Student: The target is a molybdopterin-binding protein from an unclassified Pedobacter.

Target sequence: MKYLFAIFILCGMNSQAQESKQFTIEGDVKQKLTINLASLSNYKKVSIDSITILNHLLQRKSSIKNIKGVPLKEILSQVEINESSPKKLSEYYLVCSATDNYKVVFSWNEVFNAKSENNILILTDFVADPEKAEKGNIAMIATTDVATGRRFVKGLNKISIHKVN

Starting nanobody: QVQLQESGGGLVQAGGSLRLSCAASGYTVSDYYNGWYRQAPGKEREFVAAILLFGSTNYADSVKGRFTISRDNAKNTVYLQMNSLKPEDTAVYYCAARLPGLAGKKYWGQGTQVTVSS

Computed backbone of the complex, before any changes:
Amino acid sequence: MKYLFAIFILCGMNSQAQESKQFTIEGDVKQKLTINLASLSNYKKVSIDSITILNHLLQRKSSIKNIKGVPLKEILSQVEINESSPKKLSEYYLVCSATDNYKVVFSWNEVFNAKSENNILILTDFVADPEKAEKGNIAMIATTDVATGRRFVKGLNKISIHKVN
Amino acid sequence: QVQLQESGGGLVQAGGSLRLSCAASGYTVSDYYNGWYRQAPGKEREFVAAILLFGSTNYADSVKGRFTISRDNAKNTVYLQMNSLKPEDTAVYYCAARLPGLAGKKYWGQGTQVTVSS
């Protein structure tokens, strides 16, 4: 008890202690789906040489390099929601959550109705600045965002799908 | 209007090969979830293989390593290459397509008979 207060492992305060090896897709879906590192290896991947990470104030914070990722559209194409009218898909959005409860939102249109096929990626491989390889920690990034850091989700563990009320 | 037409079925000896084709119209195959299903007499229709928007593939365990799904976007056609065929593969094979992601109806072809003799 007392040595834990000296060397205290804080859940949610130590992002490196909660690496994600899988994430779930749930919410208004017919069947919950679990995507892990093994299943991610079976998806077609795209490669990007680098992405500059800009924070919410458009200040350069870092870059990631040697990026391999799966388009989110590819993964979500196999998901079926509890919706009887396909025309209502524009009323849907995704809440993407990290292990430390960081959350971002995407609309269905950003995933399935965007001209860029690589606009939202699930990452398994990249080199962070200062050139440390990132493996085995599932992340998400919106490649066409200006402030790329706003939707850079490290340690992705859940995508929850909902309809606006 | 979405239409799917299967072809390439027939009678083949065990150990043989067939290639099924699914010609699609009314949609672009790379924009939809496309799959193959089969139905043997007296059984429910079962999943065989799927190809996703960017070309990722999934297979039923019973056909892994023997069947390959593919597509030709220029011909708007989905294929099922069936190798090392077994009598248990005898069925009517259906191609199917649906709006990817969150919702939509499945569209079905009329089916093509595959018969594998021992």
């Amino acid at each position: 008890m007392k040595y834990l207060f000296a060397i205290f492992i804080l859940c949610g305060m130590n992002s490196q202690a909660q690496e994600s090896k899988q994430f779930t897709i749930e919410g208004d879906v017919k069947q919950k789906l679990t995507i892990n590192l093994a299943s991610l290896s079976n998806y077609k991947k795209v490669s990007i040489d680098s992405i500059t990470i800009l924070n919410h104030l458009l200040q350069r914070k870092s870059s990631i390099k040697n990026i391999k990722g799966v388009p989110l559209k590819e993964i979500l194409s196999q998901v079926e929601i509890n919706e009887s009218s396909p025309k209502k898909l524009s009323e849907y959005y995704l809440v993407c959550s990290a292990t430390d409860n960081y959350k971002v939102v995407f609309s269905w249109n950003e995933v399935f109705n965007a001209k860029s096929e690589n606009n939202i990626l699930i990452l398994t491989d990249f080199v962070a600045d200062p050139e440390k390889a990132e493996k085995g920690n599932i992340a998400m990034i919106a490649t066409t965002d200006v402030a790329t850091g706003r939707r850079f989700v490290k340690g992705l563990n859940k995508i929850s799908i909902h309809k606006v009320n | 209007q979405v239409q799917l037409q299967e072809s390439g079925g027939g009678l083949v000896q065990a150990g043989g090969s067939l290639r099924l084709s699914c010609a699609a119209s009314g949609y672009t195959v790379s924009d939809y979830y496309n799959g193959w299903y089969r139905q043997a007499p007296g059984k429910e229709r079962e999943f065989v293989a799927a190809i996703l928007l960017f070309g990722s593939t999934n297979y039923a365990d019973s056909v892994k390593g023997r069947f390959t799904i593919s597509r030709d976007n220029a011909k708007n056609t989905v294929y099922l290459q069936m190798n090392s065929l077994k009598p248990e593969d005898t069925a009517v094979y259906y191609c199917a397509a649906r709006l990817p992601g969150l919702a939509g109806k499945k569209y079905w072809g009329q089916g093509t008979q595959v018969t594998v003799s021992s």

Tutor: The structures and the effects on binding discussed here all come from prediction, not measurement.

Student: Numbering each chain sequentially, the first round is F54->R in the binder's CDR2. What happens?

Tutor: F54 lies against the target's P71, K73, E74 and E117, and the change is predicted to bind worse. Arginine forms a salt bridge with target E117 but loses K73, and binder G55 loses its hydrogen bond to E74. The charge pair probably cannot replace the ring's packing.

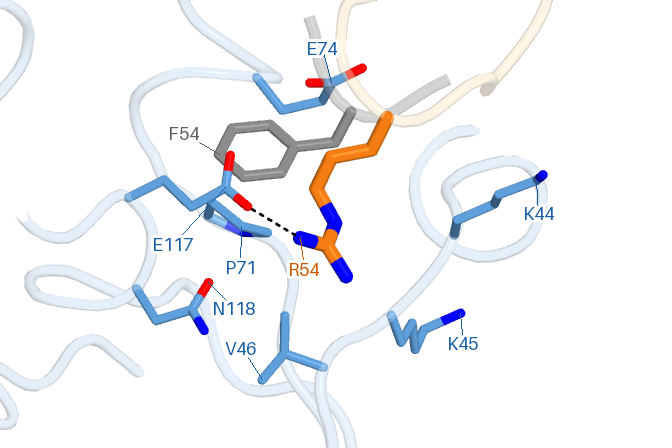
F54->R near target P71, E74 and E117, with the old side chain gray, the new one orange and target residues blue. In every panel, a dashed line is a polar contact in that particular model; only those that persist from model to model count as bonds in the text.

Student: What about L52->I with L53->F, also in CDR2?

Tutor: L52 touches target Y43 and E74, while L53 touches K73 and S77. The pair is strongly disfavored by the calculation, and no reliable complex emerges. Altered branching or extra bulk may spoil the fit against the target's helix.

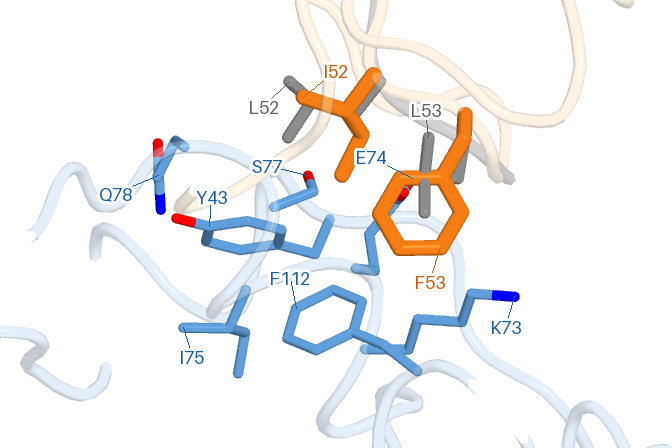
L52->I and L53->F, overlaid on the earlier pose, near target Y43, K73, E74 and S77.

Student: And R98->Y in CDR3?

Tutor: R98 hydrogen-bonds to the backbone of target S77 and Q78 and forms a salt bridge with E80. The variant is expected to be a much weaker binder, with an uncertain placement. Tyrosine presumably cannot reproduce arginine's several hydrogen bonds.

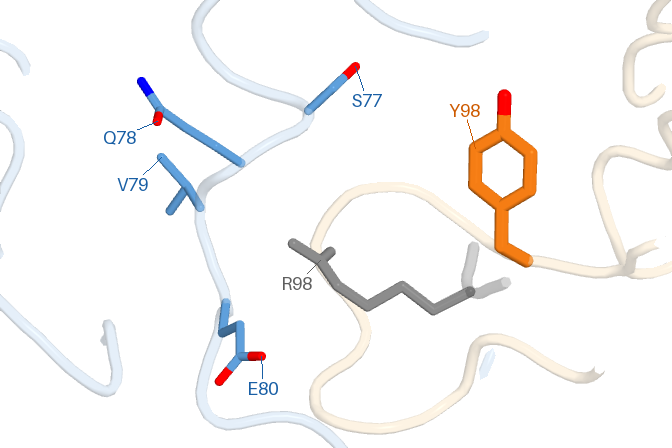
R98->Y beside target S77, Q78 and E80.

Student: How does L102->I in CDR3 fare?

Tutor: L102 rests on target L89. Predicted binding is about the same. Isoleucine also reaches target E83 and P86, but these contacts bring no clear gain, so the starting design stays.

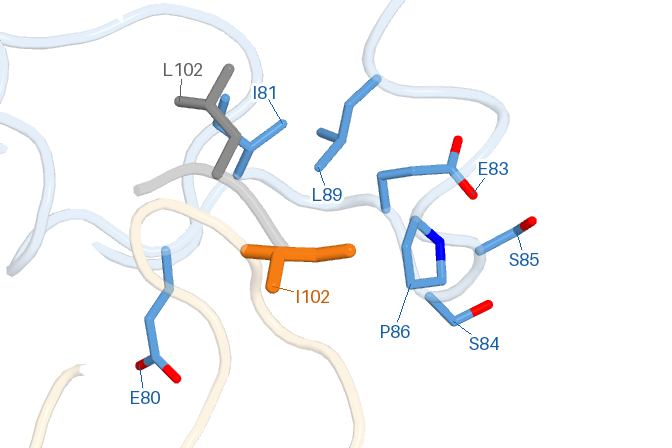
L102->I near target E83, P86 and L89.

Student: What does F54->G do?

Tutor: It removes the ring lying on target P71, K73, E74 and E117. The design is predicted to bind far more weakly and has no dependable pose. Together with the arginine result, this suggests the site needs a broad packing surface.

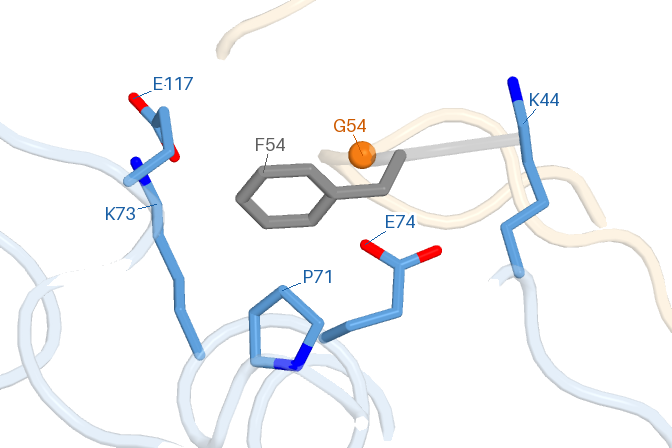
F54->G near target P71, K73, E74 and E117.

Student: And N58->D in CDR2?

Tutor: N58 only grazes target Q78. The calculation strongly disfavors the change, leaving the binding mode unresolved. So slight a contact doesn't explain this, though the new charge may be unwelcome.

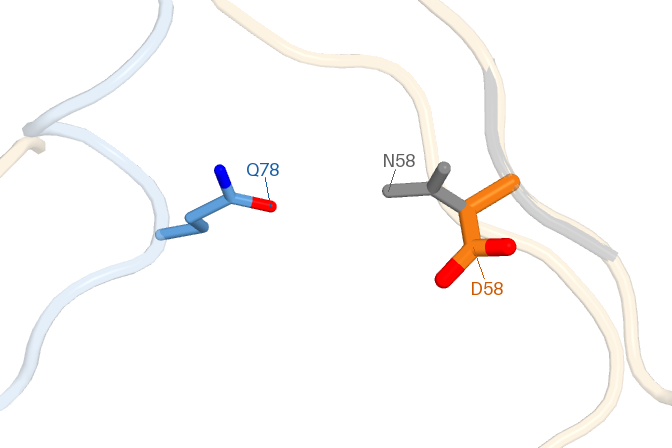
N58->D, overlaid on the earlier pose, beside target Q78.

Student: Next come G101->M and K106->Y in CDR3.

Tutor: G101 just brushes target L76, S77, V79, E80 and F112, and K106 forms a salt bridge with E80. This pair is predicted to bind more tightly and becomes the best design so far. M101 nestles against target L76, I81, F112 and I161, with backbone hydrogen bonds to V79 and I81. Y106 lies on E80 and hydrogen-bonds to it, while binder R98 loses its salt bridge there. Filling a hydrophobic pocket plausibly helps, but the two changes cannot be judged separately.

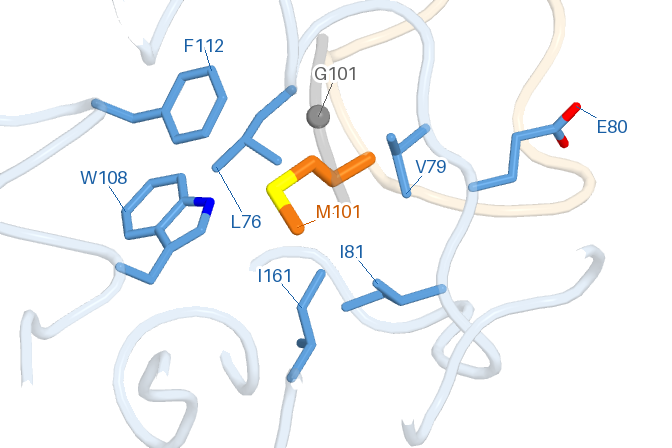
G101->M among target L76, I81, F112 and I161.

Student: On that design, what about L53->I with L102->I?

Tutor: L53 contacts target K73 and S77, and L102 now covers E83, S84, P86 and L89. The result is expected to be a weaker binder. I102 keeps those partners, but I53 loses K73. Since L102->I alone was neutral earlier, position 53 is the likelier cause, perhaps because isoleucine branches closer to the backbone.

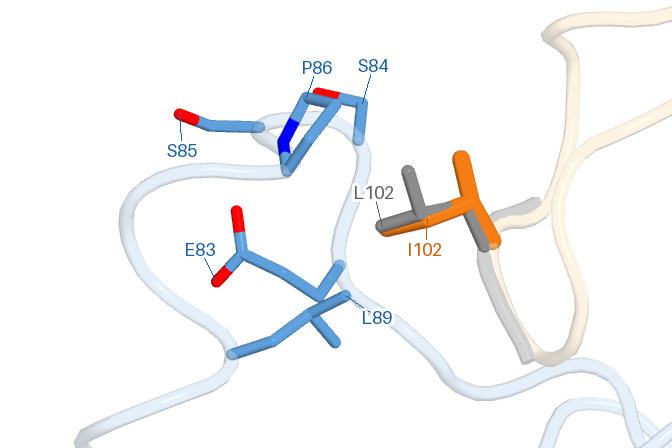
L102->I near target E83, S84, P86 and L89.

Student: And L52->I with Y106->L?

Tutor: L52 sits against target Y43, E74 and Q78, and Y106 hydrogen-bonds to E80. Together the changes are predicted to bind much worse, with no trustworthy pose. Leucine cannot make that hydrogen bond, but L52->I also appeared in an earlier disfavored pair, so either could be responsible.

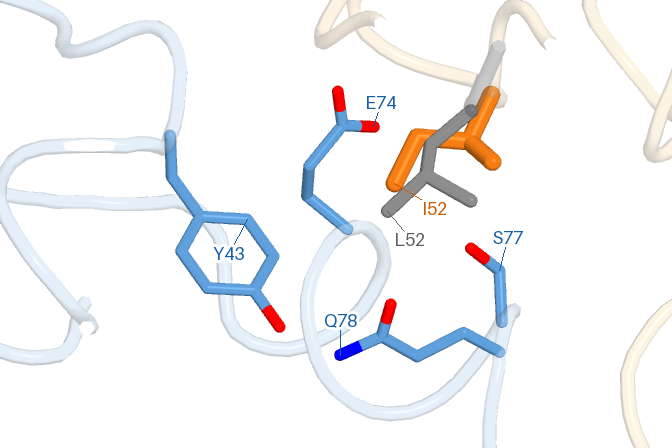
L52->I near target Y43, E74 and Q78.

Student: What happens with R98->H?

Tutor: R98 still holds the backbone of target S77 and Q78 and touches E80. Histidine is heavily disfavored by the calculation, and the complex becomes uncertain. Like tyrosine, it probably lacks the right geometry. The salt bridge was already absent, which points to the backbone hydrogen bonds as arginine's important contribution.

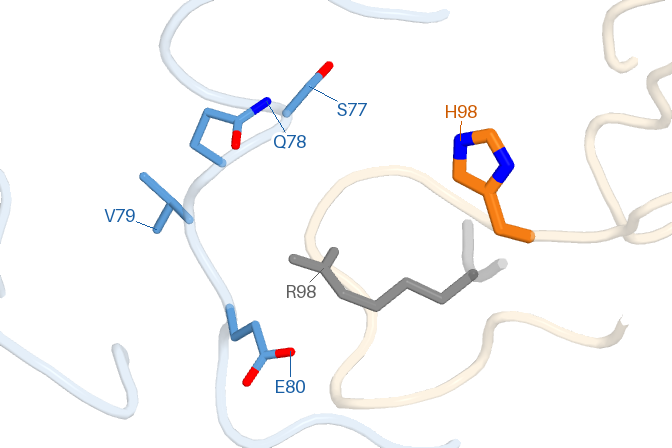
R98->H beside target S77, Q78 and E80.

Student: How about A103->G with G104->L in CDR3?

Tutor: A103 touches target K30 and makes a backbone hydrogen bond with E83, while G104 hardly reaches E80. The pair is expected to be a stronger binder and is carried forward. L104 lies along target N82, E83 and S84 and takes over the backbone bond to E83, while G103 bonds to I81. Binder R98 regains its salt bridge, although M101 loses its bond to target V79. Glycine may let the loop shift so that leucine can settle, but neither change is tested alone.

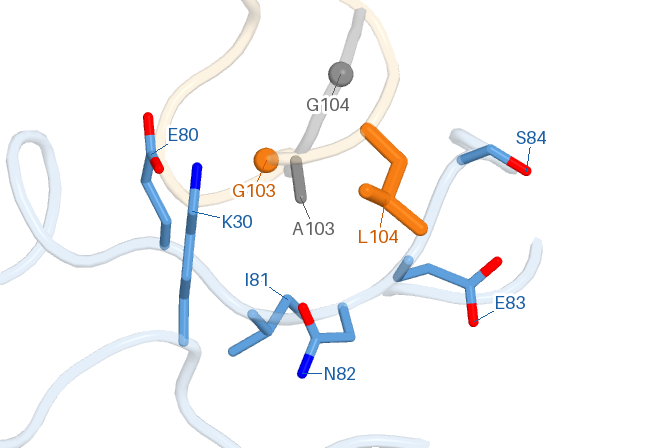
A103->G and G104->L along target I81, N82, E83 and S84.

Student: What of L53->D with Y106->F?

Tutor: L53 leans on target K73 and S77, and Y106 hydrogen-bonds to E80. Predicted binding is far weaker, with no convincing pose. Aspartate puts a negative charge near target E74, and phenylalanine lacks the hydroxyl for E80. Either might account for it.

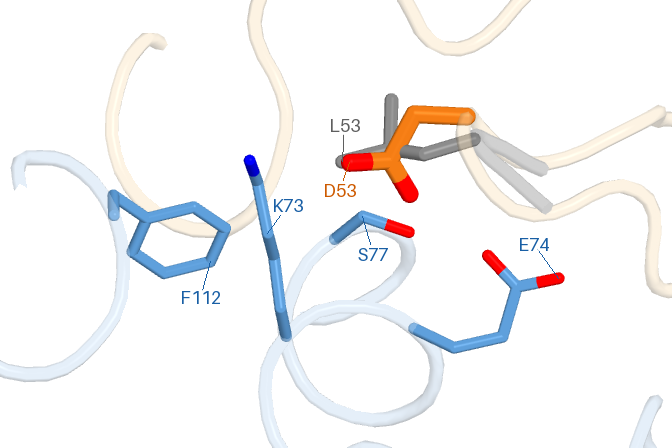
L53->D, overlaid on the earlier pose, near target K73, E74 and S77.

Student: And N58->L?

Tutor: In the best design so far, N58 hydrogen-bonds to target Q78. The change is favored by the calculation and is kept. Leucine packs against Q78 instead, suggesting that a nonpolar surface serves better here than the hydrogen bond.

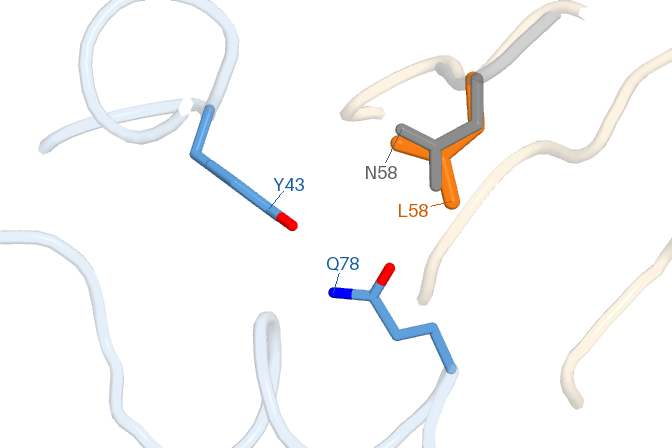
N58->L near target Y43 and Q78.

Student: Then what does L58->R do?

Tutor: It replaces the leucine resting on target Q78. This design is predicted to bind much more weakly and cannot be placed reliably. Aspartate also fared badly here, so the position seems to resist charge of either sign.

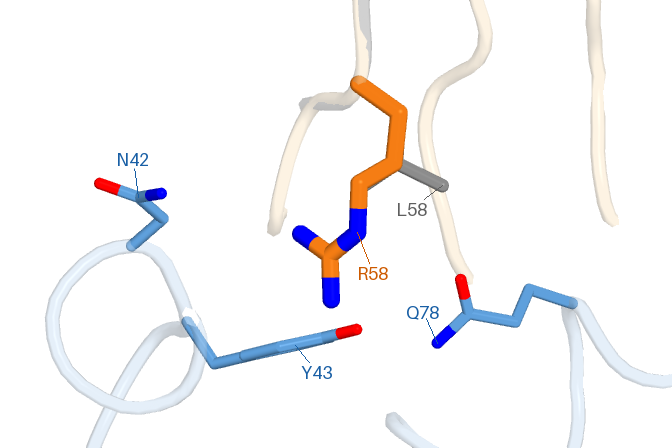
L58->R, overlaid on the earlier pose, near target N42, Y43 and Q78.

Student: What about P100->L with Y106->I in CDR3?

Tutor: P100 sits against target S77 and F112, and Y106 still bonds to E80. The pair is expected to be a far weaker binder, without a credible pose. Losing proline may loosen the loop, and isoleucine cannot hydrogen-bond to E80 through its side chain, but their effects are inseparable.

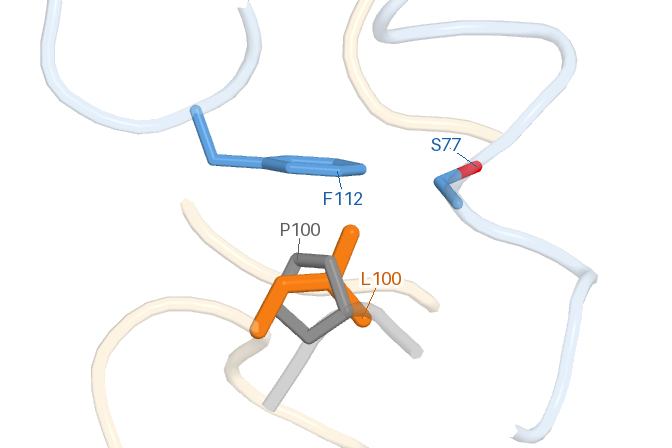
P100->L beside target S77 and F112.

Student: Which design is best overall?

Tutor: The one carrying N58->L, G101->M, A103->G, G104->L and K106->Y. It is predicted to bind far better than the start, with a confidently modelled interface.

Final sequence: QVQLQESGGGLVQAGGSLRLSCAASGYTVSDYYNGWYRQAPGKEREFVAAILLFGSTLYADSVKGRFTISRDNAKNTVYLQMNSLKPEDTAVYYCAARLPMLGLKYYWGQGTQVTVSS

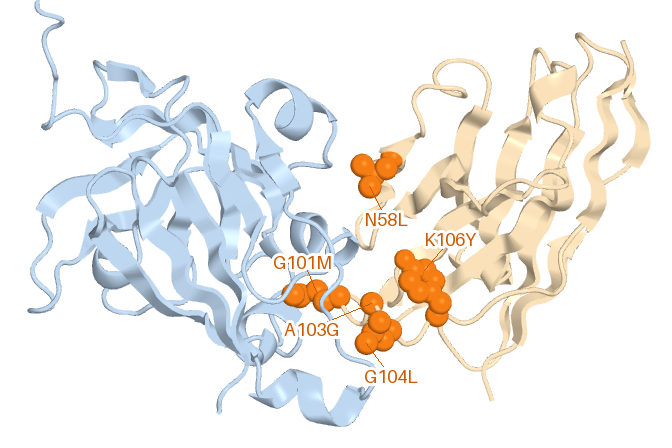
The final complex, with the target pale blue, the binder pale orange and the changed side chains as orange spheres.

Student: So what does this target want from a binder?

Tutor: The predictions favor gripping the target's helix around E74 to Q78 and following the loop after it. In CDR2, that means leucines at 52 and 53, phenylalanine at 54 and an uncharged residue, preferably leucine, at 58. The backbone of binder residues 53 to 56 and the S56 side chain hydrogen-bond to target E74.

In CDR3, they favor arginine at 98 for the backbone of target S77 and Q78, proline at 100, and methionine at 101 in the pocket of target L76, I81, F112 and I161. Leucine or isoleucine suits 102, G103 and L104 track the target's loop, and tyrosine at 106 meets E80. The evidence for 52, 53, 100, 101, 103, 104 and 106 comes only from paired changes.

The predictions argue against removing the ring at 54, putting charge at 58 or trading R98 for tyrosine or histidine, and, less certainly, against disturbing L52, L53, P100 or Y106.